Side chains at the interface of a minibinder and a TfoX domain

The surface this binder covers is built from short helices and the loops between them. It includes a loop carrying a histidine and a cysteine, several aromatic and aliphatic side chains, and a helix with positively charged residues along one face. It belongs to a TfoX C-terminal domain-containing protein from Bacillota, and the binder is a helical miniprotein of 92 residues. All structures and binding changes here are computed, and none has been checked by measurement.

Target sequence: MIMNRKDLNLVALLTTLPNIGPTLAKQLQAVAITTPEQLKSTGSKVAFTAIKKANPHACIQLLYSLQGAIENCAYPQLSPETREDLKQFFRSLL

Starting binder: SLSLEELAEAFARLAVEAIKELFGGIPFNEEEVLKLLRRVYEAYRRGDREEMERLYDEIMKVLAKGNGVEEEDIRDGKESLRGIAMELARAL

Backbone model:
């Protein structure tokens, strides 16, 4: 199977965001999130929910990575308040 | 048919890729995690659940190292790791 040039370009756009490598970029594309602007307007919780439907074992670290990308920071730099909010959301999905 | 060693290697290779997908692609020492994952499969084949749990803890320590993974998040990550490992092991 040959990956077309458009798919490669879309992966490159998302990977300009912090925390977003090729693997997470492909997962986002699989749920129809293909640009940084689209991720920001969608939000980490909605994006994560879609990814977790495809991969039920998706871990909270993936949710932190998405929120960090939106905030333009490495996910370890997320505030304790933000982390707690994301944890409560993650647990509500279990 | 595949030997135990060949199955453990296949398991470890699949599990490392799944970890990358489920943990947001955080960087980690893949060689160290592969070694631990091969041991998980071997323990699975012996039915040694206690050893599997100890190995999951060791894997979580490798994943947490240098990534700012909070200790309170390790429990949730371990549950994800256990779930993936069991699905893959049963499939092989």
């Amino acid at each position: 199977m040959i990956m077309n040039r458009k798919d490669l370009n879309l992966v490159a756009l998302l990977t300009t965001l912090p925390n977003i490598g090729p693997t997470l970029a492909k997962q986002l594309q699989a749920v129809a999130i293909t640009t940084p602007e689209q991720l920001k307007s969608t939000g980490s919780k909605v994006a994560f929910t879609a990814i977790k439907k495809a991969n039920p074992h998706a871990c909270i670290q993936l949710l932190y990575s998405l929120q960090g990308a939106i905030e333009n920071c490495a996910y370890p730099q997320l505030s304790p308040e933000t982390r707690e909010d994301l944890k409560q959301f993650f647990r509500s999905l279990l | 048919s595949l030997s135990l060693e060949e199955l453990a290697e296949a398991f470890a290779r699949l599990a490392v890729e799944a970890i990358k997908e489920l943990f947001g692609g955080i960087p980690f020492n893949e060689e160290e995690v592969l070694k631990l994952l091969r041991r998980v499969y071997e323990a699975y084949r012996r039915g040694d659940r206690e050893e599997m749990e100890r190995l999951y803890d060791e894997i979580m320590k490798v994943l947490a190292k240098g990534n700012g993974v909070e200790e309170e998040d390790i429990r949730d990550g371990k549950e994800s790791l256990r779930g993936i490992a069991m699905e893959l092991a049963r499939a092989l």

The binder meets the target through the end of helix 1, the loop after it, and helix 4 with its preceding loop. Each mutant is compared with the reference, meaning the best design so far, beginning with the starting binder. Substitutions are always in the binder.

The first mutant changes Leu22 to Tyr and Ile26 to Ser. Leu22, in helix 1, rests against target His57 and Ala58 and shares a backbone hydrogen bond with target Cys59, while the loop residue Ile26 touches target Tyr75. Introduce the pair and what you get is a steep decline in predicted binding. No reliable bound arrangement emerges, so contacts cannot explain the loss or assign it to either substitution.

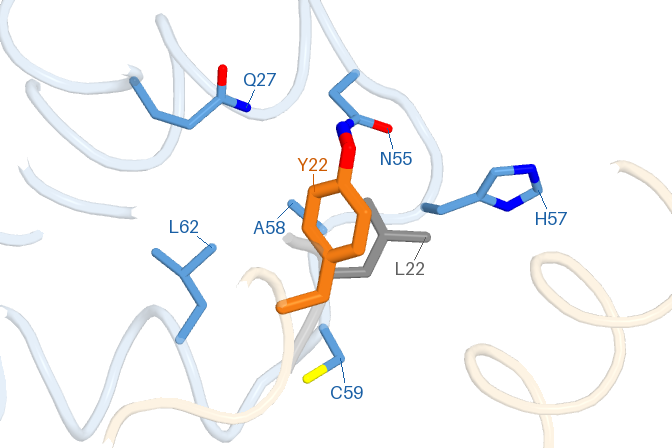
Leu22 to Tyr, with the old side chain gray, the new one orange, and target residues including His57, Ala58 and Cys59 blue. Here and below, any dashes link polar atoms that lie close in one sampled model; the description keeps to bonds found in a majority of the models.

Asp76 to Phe comes with Ile84 to Met, both in helix 4. Asp76 lies against target Phe90, and Ile84 against target His57. Predicted affinity goes up sharply, and this mutant becomes the reference. Phe76 nestles among target Ile60, Phe90 and Leu94, whereas Met84 only grazes His57. Replacing a charge with a ring in that hydrophobic patch is the likely benefit, though the substitutions are not tested separately.

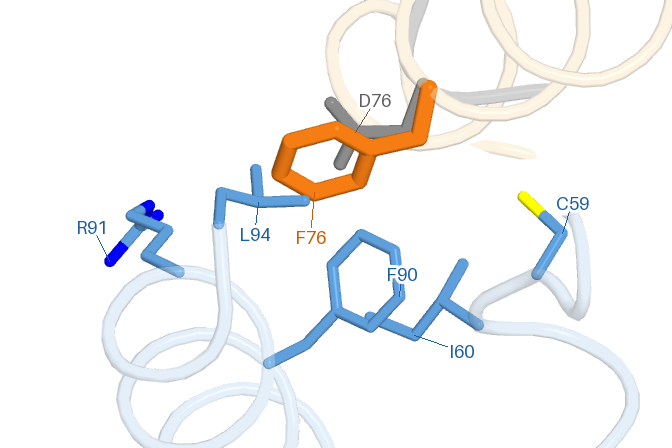
Asp76 to Phe, with target Ile60, Phe90 and Leu94.

Glu87 to Asp shortens a helix 4 residue that touches and hydrogen bonds to target His57. The mutant shows a gain in predicted affinity and is carried forward. Asp87 keeps the hydrogen bond but gives up the packing. A shorter, less flexible side chain may make the same bond at a lower cost in freedom of movement.

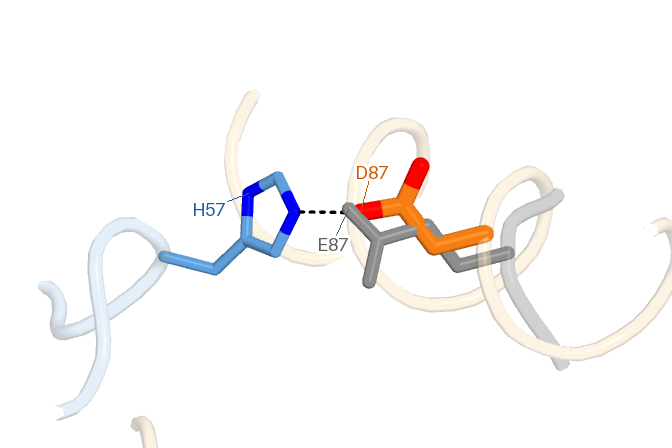
Glu87 to Asp, with target His57.

In the loop before helix 4, Val69 to Trp accompanies Glu70 to Asp. Val69 just brushes target Gln61, and Glu70 forms salt bridges with target Arg83 and Lys87. Computationally, the mutant binds far more favorably, making it the new reference. Trp69 lies against target Gln61 and Tyr75 and hydrogen bonds to the tyrosine, while Asp70 retains only the Lys87 bridge. The broad indole ring probably covers surface that valine cannot reach, although Asp70 may contribute too.

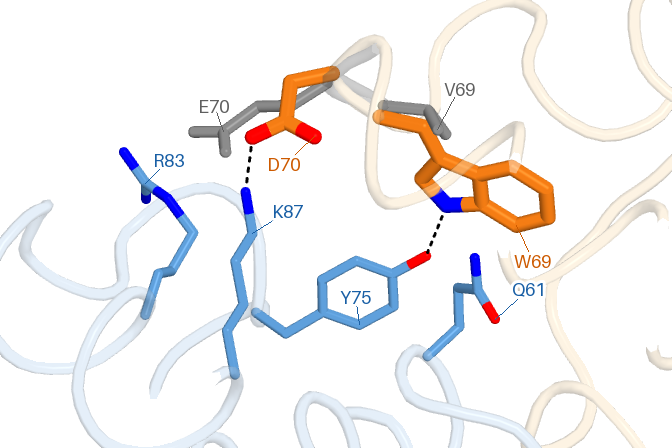
Val69 to Trp and Glu70 to Asp, with target Gln61, Tyr75, Arg83 and Lys87.

Next are Ile26 to Leu and Glu72 to Ala. Ile26 touches target Tyr75, and Glu72, in helix 4, bridges to target Lys87 and Arg91 while sitting near target Glu84. The pair appears roughly neutral in the prediction, so the reference stays. Leu26 has no lasting contact, and Ala72 simply leans on Lys87. Relief from repulsion by Glu84 may offset the lost salt bridges.

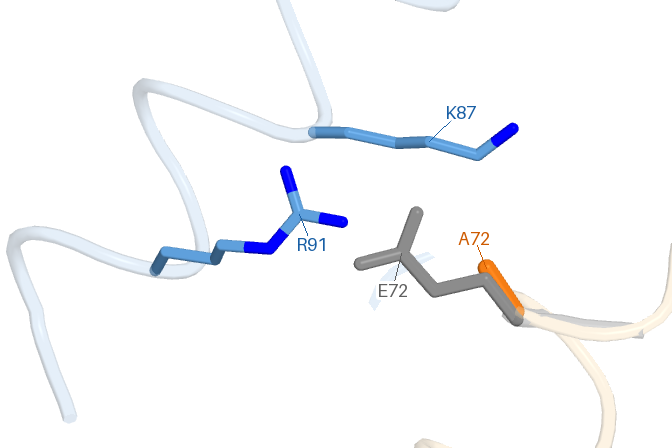
Glu72 to Ala, with target Lys87 and Arg91.

Gly77 to Trp alters a helix 4 position in faint contact with target Cys59 and Gln61. Relative to the reference, modelled binding deteriorates severely. Trp77 presses on both residues, but the hydrogen bonds from binder Trp69 to target Tyr75 and from binder Asp73 to target Gln61 disappear. Glycine probably allows a close approach that the large ring disturbs.

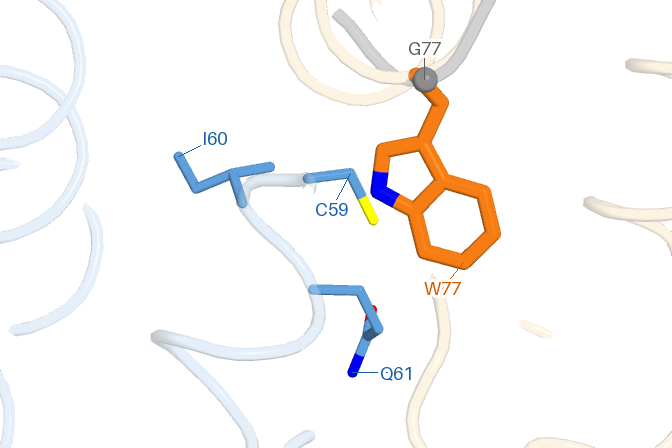
Gly77 to Trp, with target Cys59, Ile60 and Gln61.

Phe76 to Ile is paired with Ser80 to Tyr. Phe76 occupies the hydrophobic patch, and Ser80, a turn along the helix, touches target Cys59 and hydrogen bonds to the backbone of target His57. Make both changes and predicted binding declines. Ile76 reaches only target Phe90. Tyr80 spreads over target His57, Ala58, Cys59 and Phe90 and bonds to target Lys52, but loses serine's backbone bond. Either loss could outweigh the added contacts.

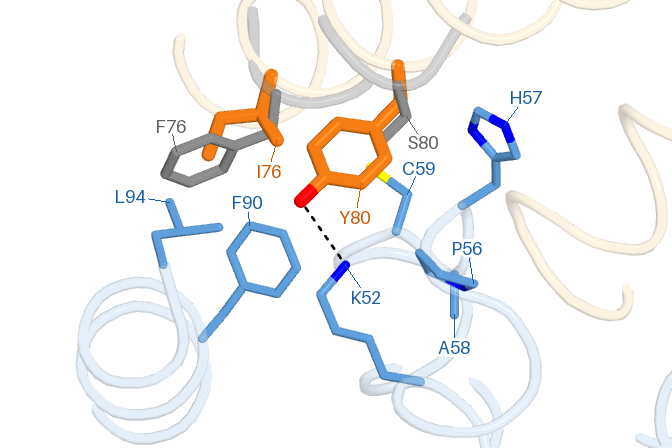
Ser80 to Tyr and Phe76 to Ile, with target Lys52, His57, Cys59 and Phe90.

Leu22 to Lys, on its own, replaces the leucine resting on target His57. Predicted affinity goes down a long way. Lys22 keeps the backbone bond to target Cys59 and touches target His57 and Ala58, but binder Gly83 loses its hydrogen bond to His57, and binder Glu21 stops packing against target Gln27. The likely cost is placing a charge where it is partly shielded from water.

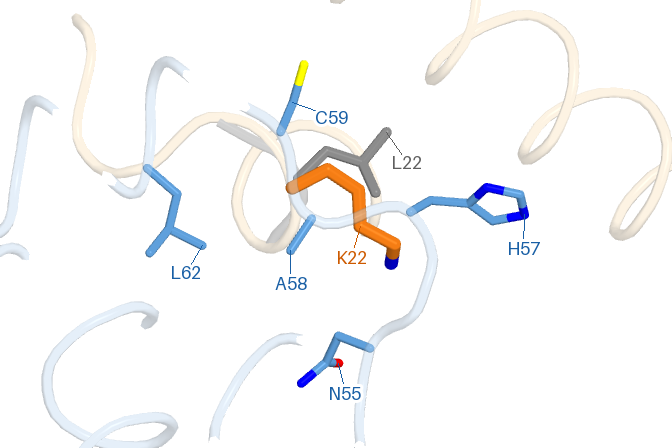
Leu22 to Lys, with target His57, Ala58, Cys59 and Leu62.

Leu22 to Glu revisits that spot beside target His57, together with Trp69 to Tyr, at the residue covering target Gln61 and Tyr75. Compared with the reference, the mutant shows a loss of computed affinity. Glu22 retains leucine's contacts, and Tyr69 retains the packing without the hydrogen bond to Tyr75. That missing bond, a charge at position 22, or both may be responsible.

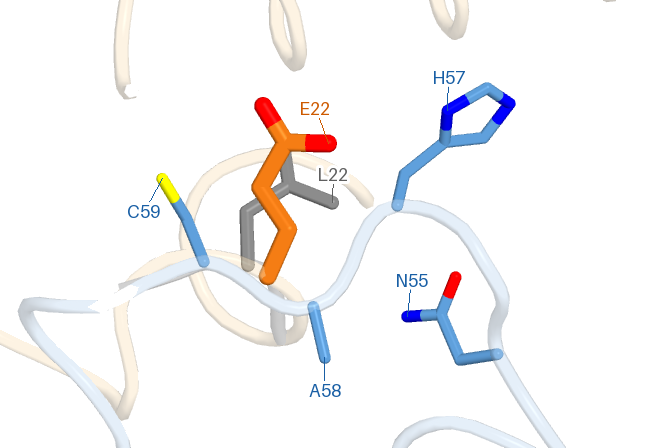
Leu22 to Glu, with target Asn55, His57, Ala58 and Cys59.

Glu72 to Asp shortens the acid that pairs with target Lys87 and Arg91. Computationally, the mutant binds comparably to the reference, which is retained. Asp72 makes both salt bridges, perhaps because its long, flexible partners can adjust to its reach.

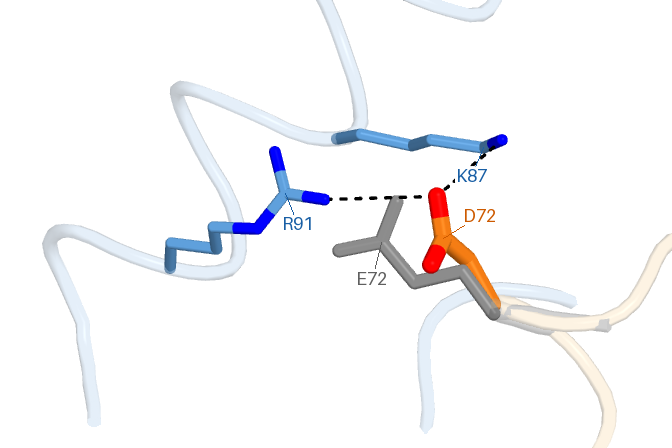
Glu72 to Asp, with target Lys87 and Arg91.

In helix 1, Lys20 to Ile comes with Phe23 to Arg. Lys20 hardly meets target Thr23, while Phe23 sits against target Cys59 and Gln61. In the prediction, the pair appears to compromise binding badly. Ile20 settles against Thr23, and Arg23 keeps Cys59 but loses Gln61. Exchanging a nonpolar ring for a charge is a plausible cause, though the effect of Ile20 cannot be separated out.

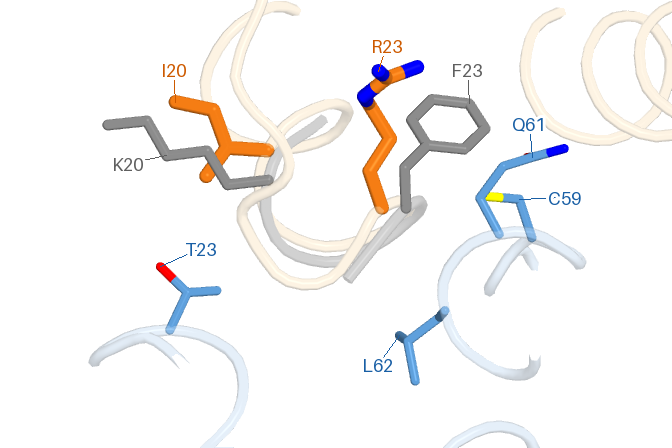
Phe23 to Arg and Lys20 to Ile, with target Thr23, Cys59, Gln61 and Leu62.

Glu32 to Lys reverses a charge in helix 2, at a position with no sustained target contact. Modelled binding is essentially unchanged, and the substitution is not kept. Lys32 also stays clear of the target, which probably explains why its charge matters so little.

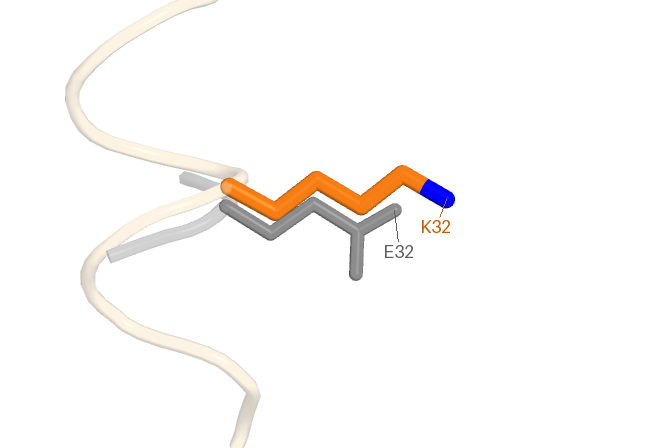
Glu32 to Lys, with no target residue near enough to draw.

Phe76 to Val and Asp87 to Tyr change the residue in the hydrophobic patch and the acid bonded to target His57. Introduce them and the result is weaker predicted binding. Val76 touches target Cys59 and Phe90 but misses Ile60 and Leu94, and Tyr87 finds no steady partner. Both the underfilled patch and the lost hydrogen bond could contribute.

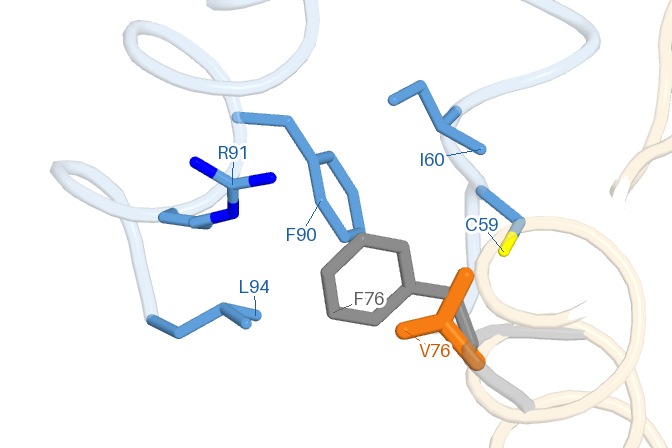
Phe76 to Val, with target Cys59, Ile60, Phe90 and Leu94.

Trp69 to Leu changes only the loop residue lying across target Gln61 and Tyr75. Predicted affinity goes down. Leu69 still meets Gln61 but neither packs against Tyr75 nor bonds to it. This suggests that tryptophan's reach and hydrogen bond offer something that a smaller hydrophobic side chain does not.

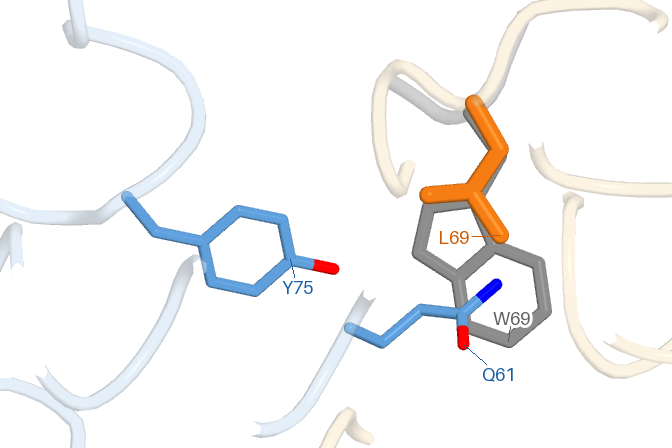
Trp69 to Leu, with target Gln61 and Tyr75.

Asp73 to Tyr joins Gly83 to Thr in helix 4. Asp73 touches and hydrogen bonds to target Tyr64 and has a backbone hydrogen bond with target Gln61, while the backbone of Gly83 bonds to target His57. The mutant shows a large loss of predicted affinity. It cannot be placed on the target with confidence, so crowding by either larger side chain remains a guess.

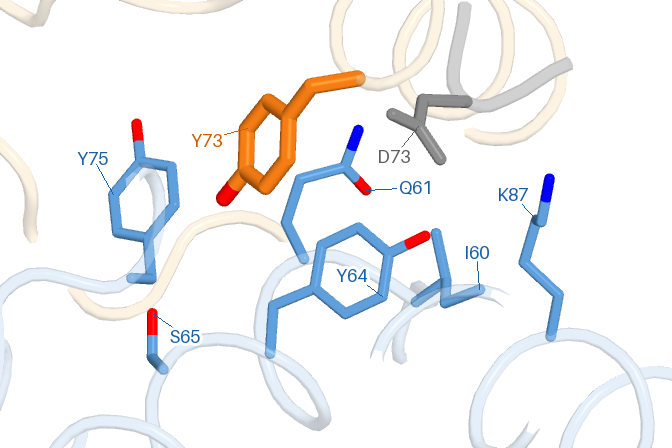
Asp73 to Tyr, with target Ile60, Gln61, Tyr64 and Tyr75.

Ala10 to Arg is combined with Phe76 to Leu. Ala10, in helix 1, has no stable target contact, and Phe76 touches target Ile60, Phe90 and Leu94. Computationally, the mutant binds about as well as the reference, which stays in place. Arg10 remains off the interface, and Leu76 holds Ile60 and Phe90. Reaching Ile60 may distinguish leucine and phenylalanine from isoleucine and valine here, although each arrives with a second substitution.

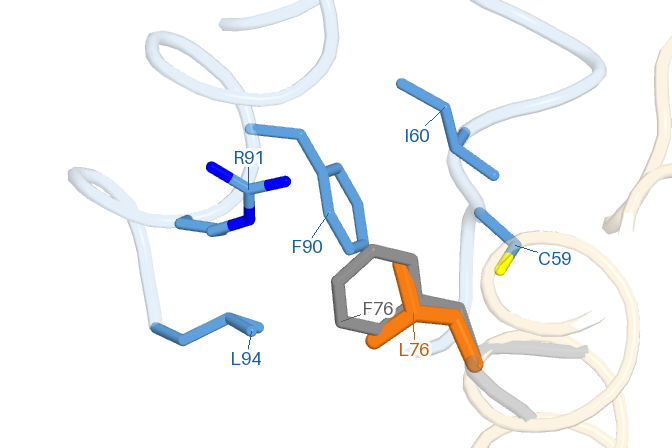
Phe76 to Leu, with target Ile60, Phe90 and Leu94.

The best design overall carries Val69 to Trp, Glu70 to Asp, Asp76 to Phe, Ile84 to Met and Glu87 to Asp. It is predicted to bind far better than the starting binder, with a confidently modelled interface.

Final binder: SLSLEELAEAFARLAVEAIKELFGGIPFNEEEVLKLLRRVYEAYRRGDREEMERLYDEIMKVLAKGNGWDEEDIRFGKESLRGMAMDLARAL

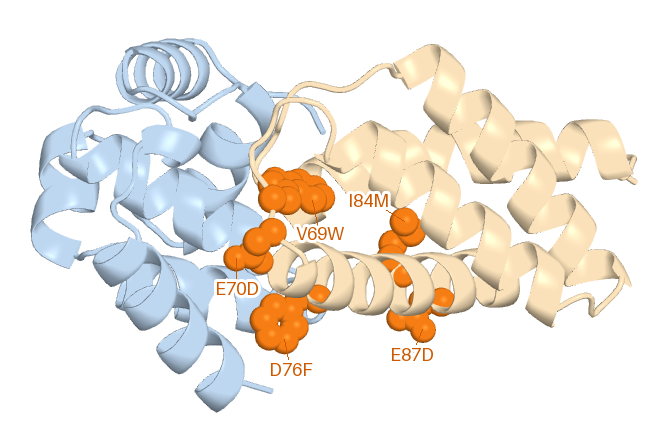
The final complex, with the target pale blue, the binder pale orange and the side chains that differ from the start as orange spheres.

For this target, the predictions favor tryptophan at binder position 69, spanning target Gln61 and Tyr75, and phenylalanine or leucine at 76, reaching target Ile60 and Phe90. Around the target's His57 and Cys59 loop, they favor a binder with nonpolar Leu22 and Phe23, a small hydrogen-bonding Ser80 and the short acid Asp87, though the evidence for positions 23, 76 and 80 comes from paired substitutions. Binder positions 10 and 32 appear tolerant, as does 72 despite its salt bridges.

The predictions argue against a charge at binder position 22 and against bulk at Gly77. Less certainly, they also discourage tyrosine at 22, arginine at 23, and enlarging Asp73 and Gly83 together. Larger side chains fare best in these models where they reach open target surface and leave the neighboring hydrogen bonds intact.